Interviewer: The target is a nitroreductase from the Terrabacteria group.

Target sequence: MVFDALFRVFVRLQVAIFRATNGRALSSIRGMPILLLTTVGRKTGQRRTTALMYMRDGDDYVITASNSGGDRHPAWFHNLQASPLVEIEVPGKRLQASASVATPAERERLWPELVRQAPFFDGYRRSTSRSIPMVLLRPR

Starting antibody Fv: VH: QVQLKESGPDLVQPSQTLSLTCTVSGFSVTDYYVHWVRQPPGKGLEWVGTLLYGGATDYNSALKSRLSISRDTSKNQVFLKLSSLETEDTAMYYCTRVFQFGDLLELLDYWGQGTSVTVSS VL: DIQMTQTTSSLSASLGDRVTFSCRASQDIQILVNWYQQKPDGTVKLLIFYAVILYSGVPSRFSGSGSGTDYSLTIANLEQEDFATYFCQQSYDLPPTFGSGTKLEIK

This is the structural model for those sequences.
């Protein structure tokens, strides 16, 4: 499809420049820092890499399974539930991390901070009855 | 083929309510955000509001008190209602599809032809 | 709100010319700029997104560039269908905001 091709061009450009510059270029988008998350496909066993906005919570990297407000969780969320040891890439380093889904209390604390930094996430929450998960990535 | 088409009255009076319809084909209004955007004569484009997924909405803060956006998913239509019309609401009104690459990038890839609305007594 | 400024309201050019349109953002928008063509009949089409990526079906004579606050759209080898109004839009933050447009007129 035309949209799949455009998405692949965008992702390839983002990843290529991010990696070539050790994250010095394109390390953020829309005012939020970006990490590359690599998970193991739940059904295929293949490695899959995507770019996600994150924020920090102490030593943890916090990512959000918003799927732009869609009613389904993104594939990477299902993948990391099945295989919680994931790889993340941030400027200058590549790390393994243990993923855990934020508890309701953790989400209640973290969500307002996410919206403060990136207000469009409030629109995503309002777009679905799904409780949008947040995921804590603890570096090993 | 992706198409959007705006329809509604071309002449309305101040204090009345404008009702516009965006009829969509080639995609479902449940799968994409749709913006309403307007262009006053001789001026630039102004975002009016957005239909999000699930029927949620975002509105231009200057218009929010007078604005309602809704949908009919079975007819694949998006509606705009703007009450308490003023002459400054005279504009070409567009609906446009928002294409999103995750949370990272948004672009307006398909636009309706536009519908001209004049608010005059 | 992020303001998008196109200081030139119109340009005149001949078929075959090369023209450049400018757009300035009120803050760094990290190349999150889209460019649109508005025909005289009001029809609007997306040309470029992410400052530099051509949308599907857009001729290669169109190109985009820029960074930070300053962005440009260039049309090489102008053709008859290129005489239209061109405007930029930032996708960095809400609300989405647009430049006022630059009209390209035949000389």
């Amino acid at each position: 499809m035309v949209f799949d091709a455009l998405f692949r061009v965008f992702v390839r450009l983002q990843v290529a420049i991010f990696r070539a510059t050790n994250g010095r270029a394109l390390s953020s988008i829309r005012g939020m820092p970006i990490l590359l998350l690599t998970t193991v496909g739940r059904k295929t066993g293949q490695r899959r890499t995507t770019a996600l906005m994150y924020m920090r919570d102490g030593d943890d990297y916090v990512i959000t399974a918003s799927n732009s407000g869609g009613d389904r969780h993104p594939a990477w969320f299902h993948n990391l539930q099945a295989s919680p040891l994931v790889e993340i890439e941030v400027p200058g380093k590549r790390l393994q991390a243990s993923a855990s889904v934020a508890t309701p209390a953790e989400r209640e604390r973290l969500w307002p901070e996410l919206v403060r930094q990136a207000p469009f996430f409030d629109g995503y929450r309002r777009s679905t009855s799904r409780s949008i998960p947040m995921v804590l990535l603890r570096p090993r | 083929q992706v198409q959007l088409k705006e329809s509604g009255p071309d002449l309305v009076q101040p204090s009345q309510t404008l009702s516009l319809t965006c009829t969509v084909s080639g995609f479902s209004v449940t799968d994409y955000y749709v913006h309403w955007v307007r262009q006053p004569p001789g001026k630039g484009l102004e975002w009016v509001g957005t239909l999000l997924y699930g029927g949620a909405t975002d509105y231009n803060s200057a218009l929010k008190s007078r604005l309602s956006i809704s949908r009919d998913t079975s007819k694949n239509q998006v509606f705009l209602k703007l009450s308490s019309l003023e002459t400054e609401d005279t504009a070409m009104y567009y609906c446009t599809r928002v294409f999103q690459f995750g949370d990272l990038l948004e672009l307006l890839d398909y636009w309706g032809q536009g519908t001209s609305v004049t608010v005059s007594s | 709100d992020i303001q998008m400024t196109q200081t030139t309201s119109s340009l005149s050019a001949s078929l075959g010319d090369r023209v450049t349109f400018s757009c300035r953002a009120s803050q760094d928008i990290q190349i999150l700029v889209n460019w649109y063509q508005q025909k005289p009949d009001g029809t609007v089409k997306l040309l470029i997104f992410y400052a530099v990526i051509l949308y599907s079906g857009v001729p290669s004579r169109f190109s985009g560039s820029g960074s930070g606050t300053d962005y440009s759209l260039t049309i090489a080898n102008l053709e008859q269908e290129d005489f239209a109004t061109y405007f930029c839009q930032q996708s960095y933050d809400l609300p989405p905001t647009f430049g006022s447009g630059t009209k390209l007129e035949i000389k």

Designer: Every structure and every change in binding here is a computed prediction, unconfirmed by measurement.

Interviewer: Numbering sequentially along each chain, what does heavy G102S do?

Designer: Predicted affinity decreases. Heavy Gly102, in CDR-H3, makes a backbone hydrogen bond to target Ser68, and with serine there the model cannot place the antibody reliably. The loop may need glycine's small size or backbone freedom.

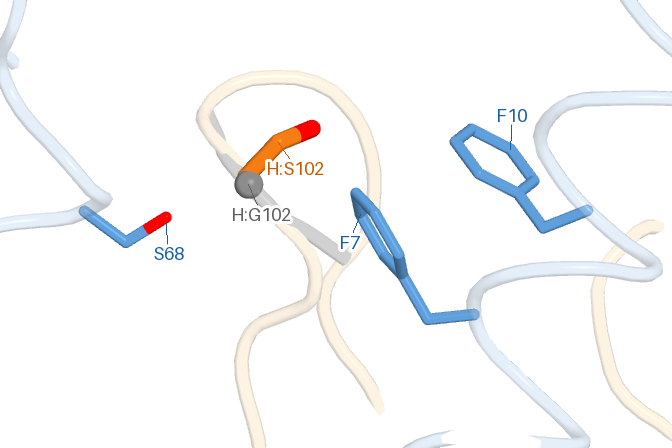
Heavy G102S near target Phe7, Phe10 and Ser68, with the old side chain gray, the new one orange and target residues blue. Each close-up shows one of several predicted models, with close polar atoms joined by dashes; a bond that most other predictions lack is treated as absent in the text.

Interviewer: What about heavy L52R, in CDR-H2?

Designer: It comes out behind in the prediction. Leucine rests against target Gly123, whereas arginine lies against Ser127. Heavy Tyr53 loses its packing on that serine, and heavy Thr57 its backbone hydrogen bond to target Arg126. A long, charged side chain may unsettle the loop against this helix.

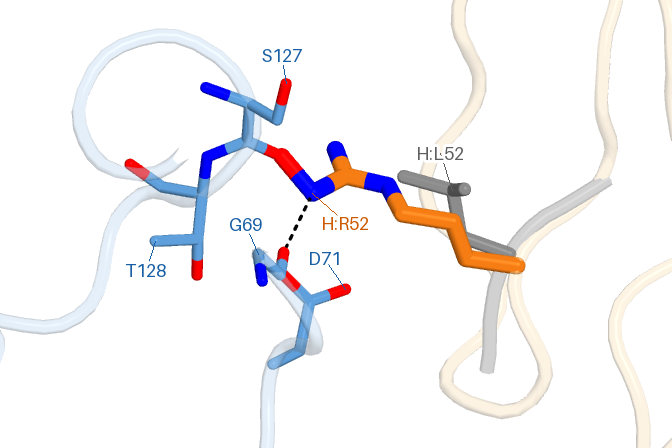
Heavy L52R with target Gly69, Asp71, Ser127 and Thr128, the old binder overlaid on the new pose.

Interviewer: And heavy G102N?

Designer: By the model, it is less likely to bind. Asparagine keeps the backbone bond to target Ser68 and adds a hydrogen bond to the backbone of Ala51, while light Leu94 leaves target Phe120. Serine and asparagine both fall short, which suggests that glycine's fit matters more than an extra bond.

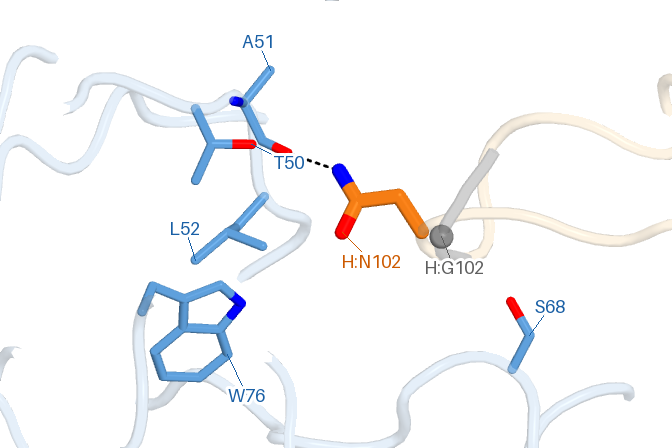
Heavy G102N with target Thr50, Ala51, Leu52, Ser68 and Trp76.

Interviewer: How does heavy Y32I fare, in CDR-H1?

Designer: Predicted affinity is about unchanged. Tyrosine only grazes target Phe3, and isoleucine makes no lasting contact. Light Phe49 also slips off target Leu6, at no evident cost. The parent sequence stays.

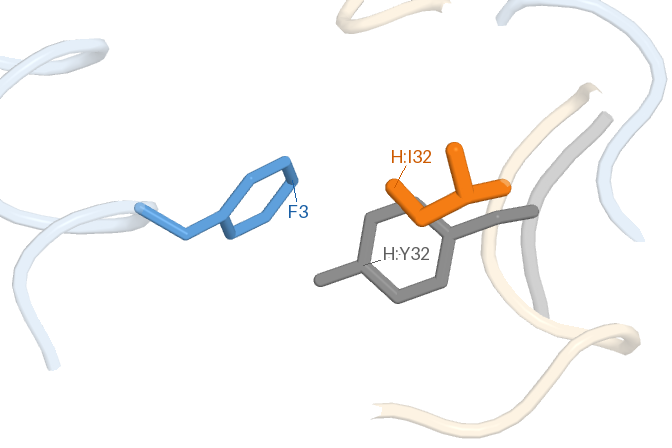
Heavy Y32I beside target Phe3.

Interviewer: The next step is heavy L104E.

Designer: That is predicted to bind far worse. Heavy Leu104, in CDR-H3, sits among target Phe10, Ile29, Ala51 and Met53, and the glutamate variant has no dependable pose. Burying a carboxylate among those nonpolar side chains would mean shedding water with little in return.

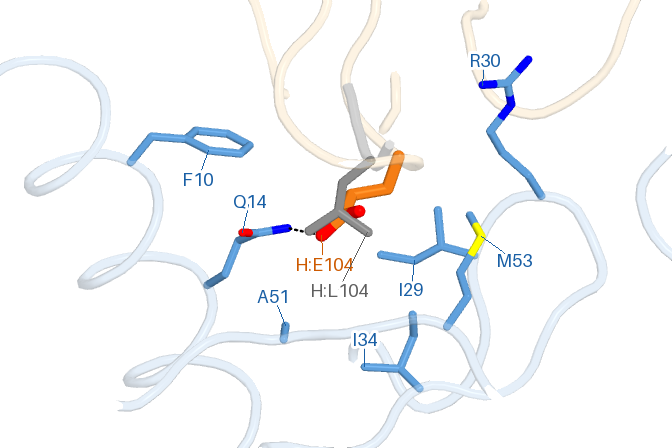
Heavy L104E with target Phe10, Gln14, Ile29, Arg30, Ile34, Ala51 and Met53.

Interviewer: What happens with heavy L52T+D103M and light Q30R+F49W together?

Designer: Predicted affinity decreases sharply, and the model settles on no clear complex. In the parent sequence, heavy Asp103 hydrogen-bonds to target Arg30, Ser66 and Ser68, and methionine cannot reproduce the side-chain bonds. But heavy Leu52 on target Gly123, light Gln30 on Ser28 and light Phe49 on Leu6 all change too, so no single substitution can be blamed.

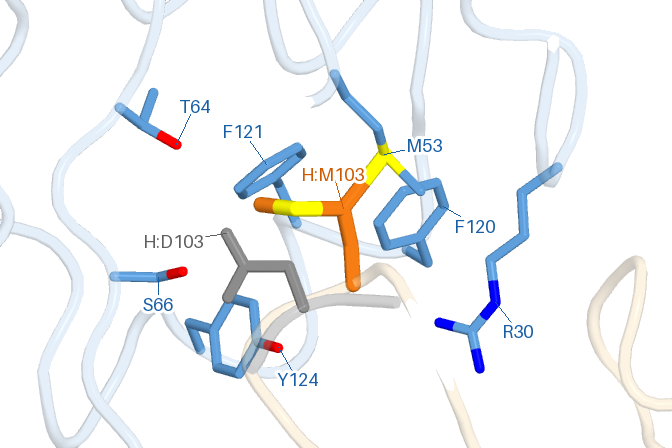
Heavy D103M with target Arg30, Met53, Thr64, Ser66, Phe120, Phe121 and Tyr124.

Interviewer: What does heavy Y32R give?

Designer: It comes out roughly level in the prediction. Arginine brushes target Phe3 much as tyrosine does. Aromatic, branched and charged residues perform alike here, so the position appears peripheral, and tyrosine remains.

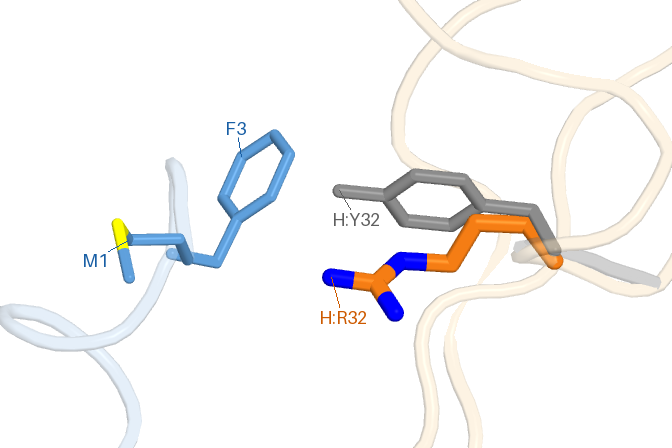
Heavy Y32R near target Met1 and Phe3.

Interviewer: And heavy F101W, in CDR-H3?

Designer: The antibody is much less likely to bind, by the model. Heavy Phe101 nestles against Leu6, Phe7 and Phe10 on the target's N-terminal helix. Tryptophan yields no reliable placement, perhaps because its larger ring system does not fit there.

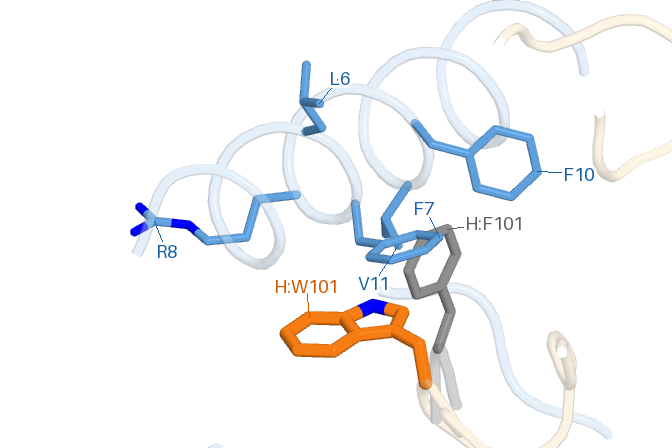
Heavy F101W with target Leu6, Phe7, Arg8, Phe10 and Val11.

Interviewer: What about light L32Y, in CDR-L1?

Designer: Predicted affinity increases greatly. Leucine packs against target Ile29 and Arg30. Tyrosine keeps the Ile29 contact and hydrogen-bonds to target Gln14, so a ring tipped with a hydroxyl seems to serve both a nonpolar and a polar neighbour. Light Gln30 trades its bond to target Ser28 for one to the Leu26 backbone, and light Tyr92 gains one to the Ser28 backbone. Although heavy Asp103 and Leu104 lose some packing, this becomes the parent sequence.

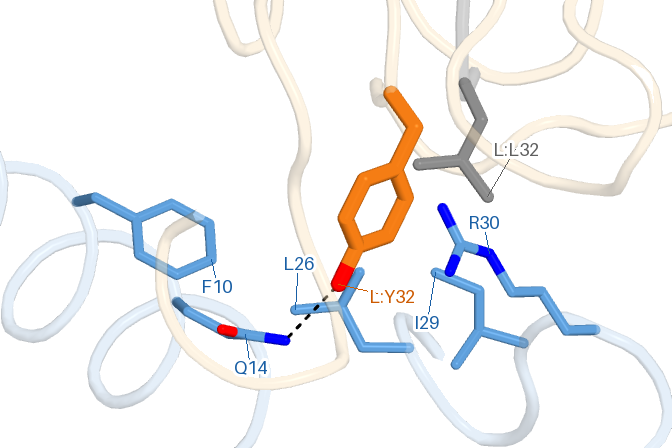
Light L32Y with target Phe10, Gln14, Leu26, Ile29 and Arg30.

Interviewer: How about heavy L104G with light Q30E+I31F+L94D?

Designer: The combination falls far behind in the prediction, with no trustworthy pose. Glycine removes the heavy-chain side chain that meets target Ala51 and Met53, and aspartate replaces light Leu94 against target Arg30 and Phe120. Light Gln30, bonded to the target backbone at Leu26 and Ser27, becomes charged, and light Ile31, just reaching target Ile17, grows. Lost hydrophobic packing is a plausible cause, but the effects cannot be separated.

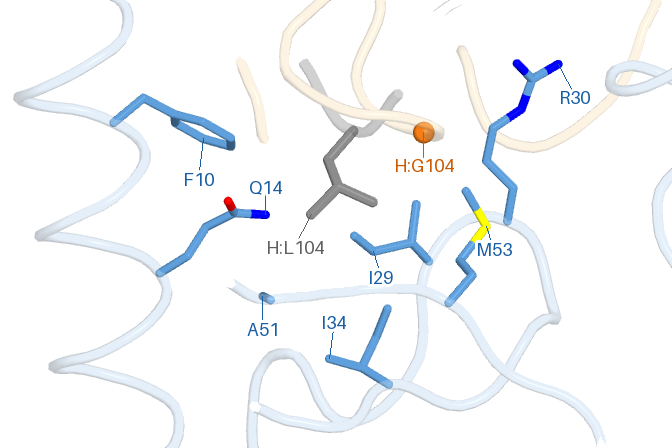
Heavy L104G with target Phe10, Gln14, Ile29, Arg30, Ile34, Ala51 and Met53.

Interviewer: What does heavy D103P do?

Designer: It is predicted to bind much worse, and its placement is uncertain. Aspartate hydrogen-bonds to target Ser66 and Ser68, binds Arg30 through its backbone and lies against Tyr124. Proline has neither a polar side chain nor a backbone NH, and it restricts the loop, so it probably cannot sustain that network.

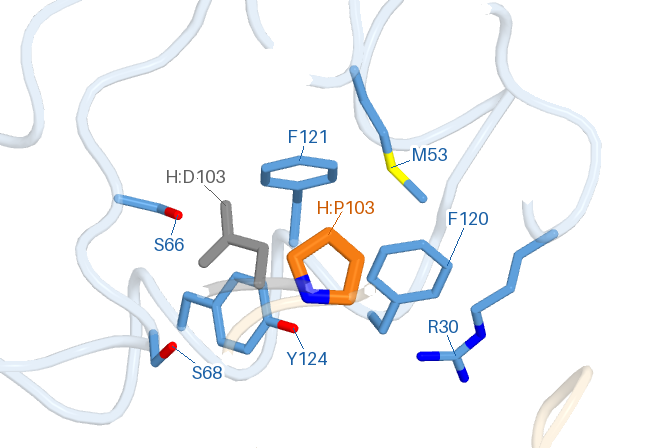
Heavy D103P with target Arg30, Met53, Ser66, Ser68, Phe120, Phe121 and Tyr124.

Interviewer: And light Y55H, in CDR-L2?

Designer: There is a large decrease in predicted affinity. Tyrosine covers target Phe3 and Leu6, while the smaller, more polar histidine holds no steady contact. Heavy Tyr33 and light Tyr92 make new contacts, but light Gln30 and Tyr92 lose their bonds to the target backbone at Leu26 and Ser28. The tyrosine may help hold the whole light chain in position.

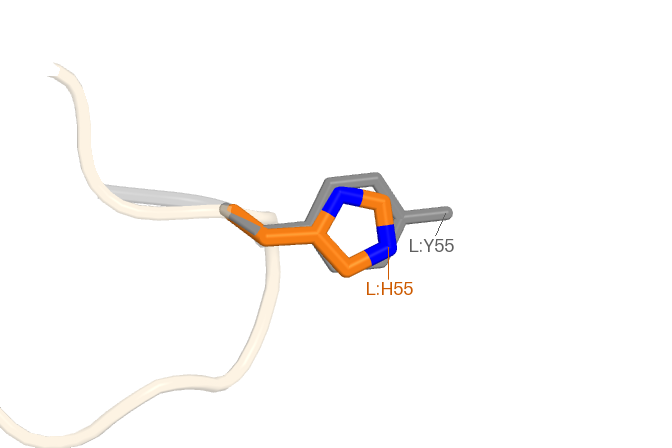
Light Y55H, the old binder overlaid on the new pose, with no target residue near enough to draw.

Interviewer: What comes of heavy R97Y+F99D+L105R with light Y32R?

Designer: The model finds it far less likely to bind and cannot dock it convincingly. Heavy Arg97 only skims target Phe3, but charges now replace heavy Phe99 on Phe3, heavy Leu105 on Phe10, and light Tyr32 at Gln14 and Ile29. That may be too much charge for a largely nonpolar surface, though each substitution's share is unknown.

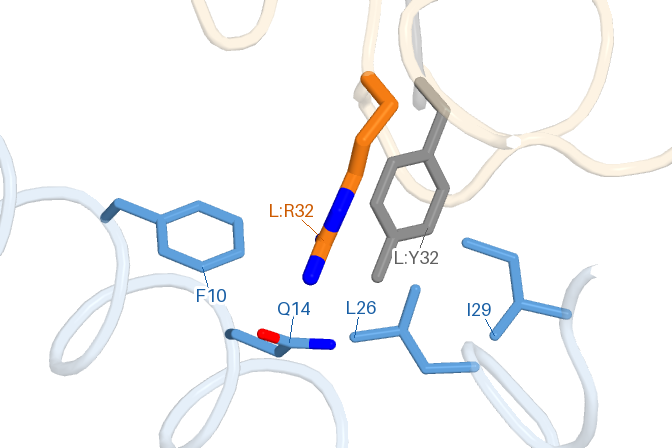
Light Y32R with target Phe10, Gln14, Leu26 and Ile29, the variant overlaid on the earlier design's pose.

Interviewer: And heavy Y53S+D103T with light F49M+Y92W?

Designer: This step also comes out far behind in the prediction, without a credible pose. Heavy Tyr53 spans target Ser68 to Gly70 and Ser127, which serine could hardly cover. Heavy Asp103 loses its carboxylate, light Phe49 its ring against target Leu6, and light Tyr92 changes shape along target Ser28 to Arg30. Any of these could contribute.

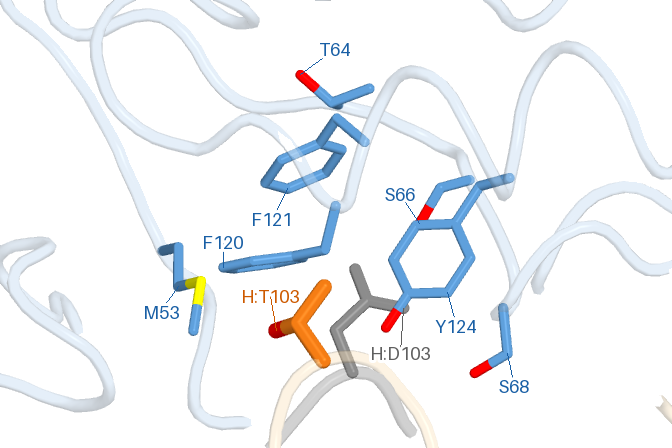
Heavy D103T with target Met53, Thr64, Ser66, Ser68, Phe120, Phe121 and Tyr124.

Interviewer: What about heavy L52Y?

Designer: It is predicted to bind better and becomes the parent sequence. Its own contacts do not explain this, since tyrosine only lightly touches target Gly123 and Ser127. Elsewhere, heavy Gly54 gains a backbone-to-backbone hydrogen bond with target Ser127, heavy Phe101 reaches Phe3, and heavy Leu104 regains Phe10, while heavy Tyr53 and light Tyr92 give up some contact. The ring may seat the loops more favorably than leucine or arginine does.

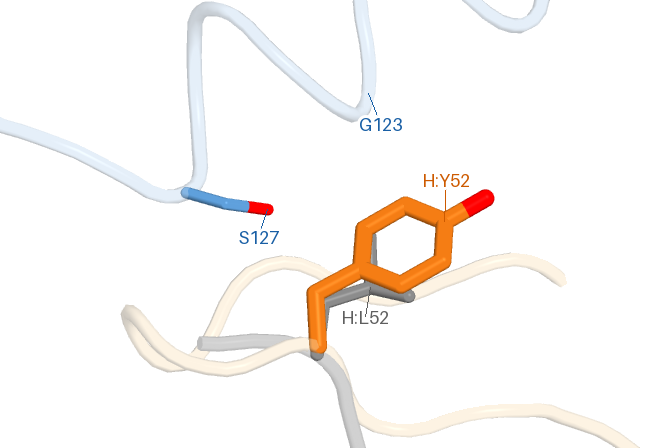
Heavy L52Y beside target Gly123 and Ser127.

Interviewer: How does heavy D103Y fare?

Designer: Predicted affinity decreases steeply. Tyrosine keeps the backbone bond to target Arg30, packs on target Leu52, Met53 and Phe121, and bonds to the Met53 backbone. Heavy Glu106 even gains a salt bridge to target Arg30. Yet aspartate's bonds to target Ser66 and Ser68 vanish, and heavy Gly54, Ala56 and Gln100 lose contacts. Every replacement tried here lacks the carboxylate, which suggests that new packing cannot make up for it.

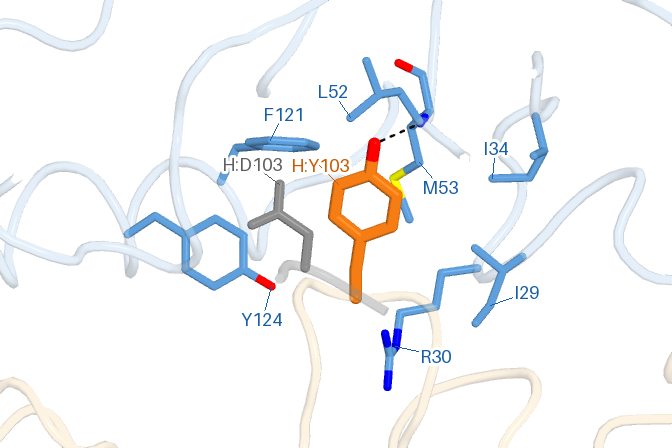
Heavy D103Y with target Ile29, Arg30, Ile34, Leu52, Met53, Phe121 and Tyr124.

Interviewer: What happens with heavy F99K+Q100N and light I31L+S91F?

Designer: The design is more likely to bind, by the model, and all four substitutions are kept. Heavy Lys99 still packs on target Phe3, heavy Asn100 stays on Ser68, and light Leu31 still grazes Ile17. Light Phe91, in CDR-L3, exchanges serine's backbone bond to target Arg30 for packing against it, and aromatic rings often suit arginine. Heavy Tyr53 gains a hydrogen bond to target Ser68 as heavy Gly102 and Asp103 give up bonds to that residue. Light Gln30 gains one to target Ser27, and heavy Leu104 leaves Phe10. No substitution can be credited alone.

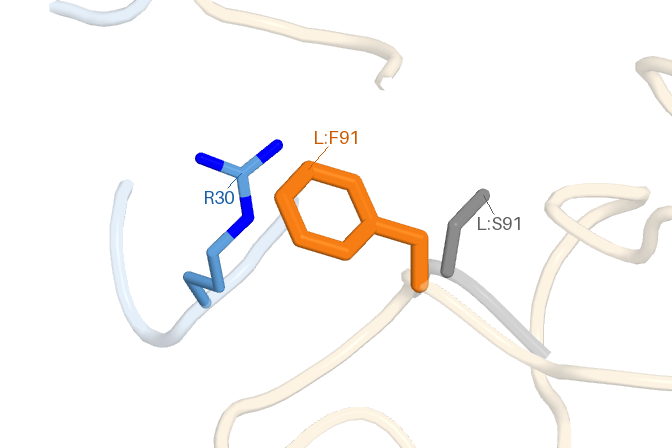
Light S91F beside target Arg30.

Interviewer: Which design is best overall?

Designer: That one, carrying heavy L52Y+F99K+Q100N and light I31L+L32Y+S91F. It is predicted to bind far better than the start, with a confidently modelled interface.

Its sequence: VH: QVQLKESGPDLVQPSQTLSLTCTVSGFSVTDYYVHWVRQPPGKGLEWVGTLYYGGATDYNSALKSRLSISRDTSKNQVFLKLSSLETEDTAMYYCTRVKNFGDLLELLDYWGQGTSVTVSS VL: DIQMTQTTSSLSASLGDRVTFSCRASQDIQLYVNWYQQKPDGTVKLLIFYAVILYSGVPSRFSGSGSGTDYSLTIANLEQEDFATYFCQQFYDLPPTFGSGTKLEIK

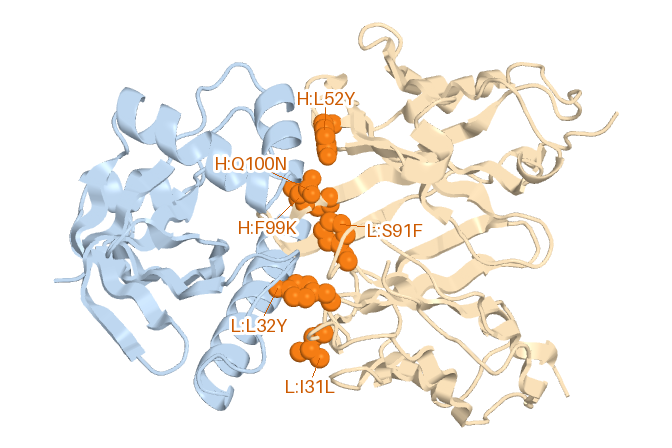
The whole final complex, with the target pale blue, the binder pale orange and side chains that differ from the start as orange spheres.

Interviewer: What does this target want from a binder?

Designer: The predictions favor well-fitted hydrophobic side chains on its N-terminal helix and the neighbouring patch: phenylalanine at heavy 101 against target Phe3, Leu6, Phe7 and Phe10, tyrosine at light 55 against Leu6, and leucine at heavy 104 against Ile29, Ala51 and Met53. At the target's Ser66 to Ser68 loop they favor aspartate at heavy 103, with glycine before it. Tyrosine at light 32, linking target Gln14 and Ile29, brings the largest predicted gain from a single substitution, and tyrosine at heavy 52 also helps. Phenylalanine at light 91 suits target Arg30, though it is tested only in combination.

Heavy 32 tolerates varied residues. The predictions argue against a negative charge at heavy 104, arginine at heavy 52, a larger ring at heavy 101, a smaller polar one at light 55, and replacing heavy Gly102 or Asp103, even when the replacement adds new contacts.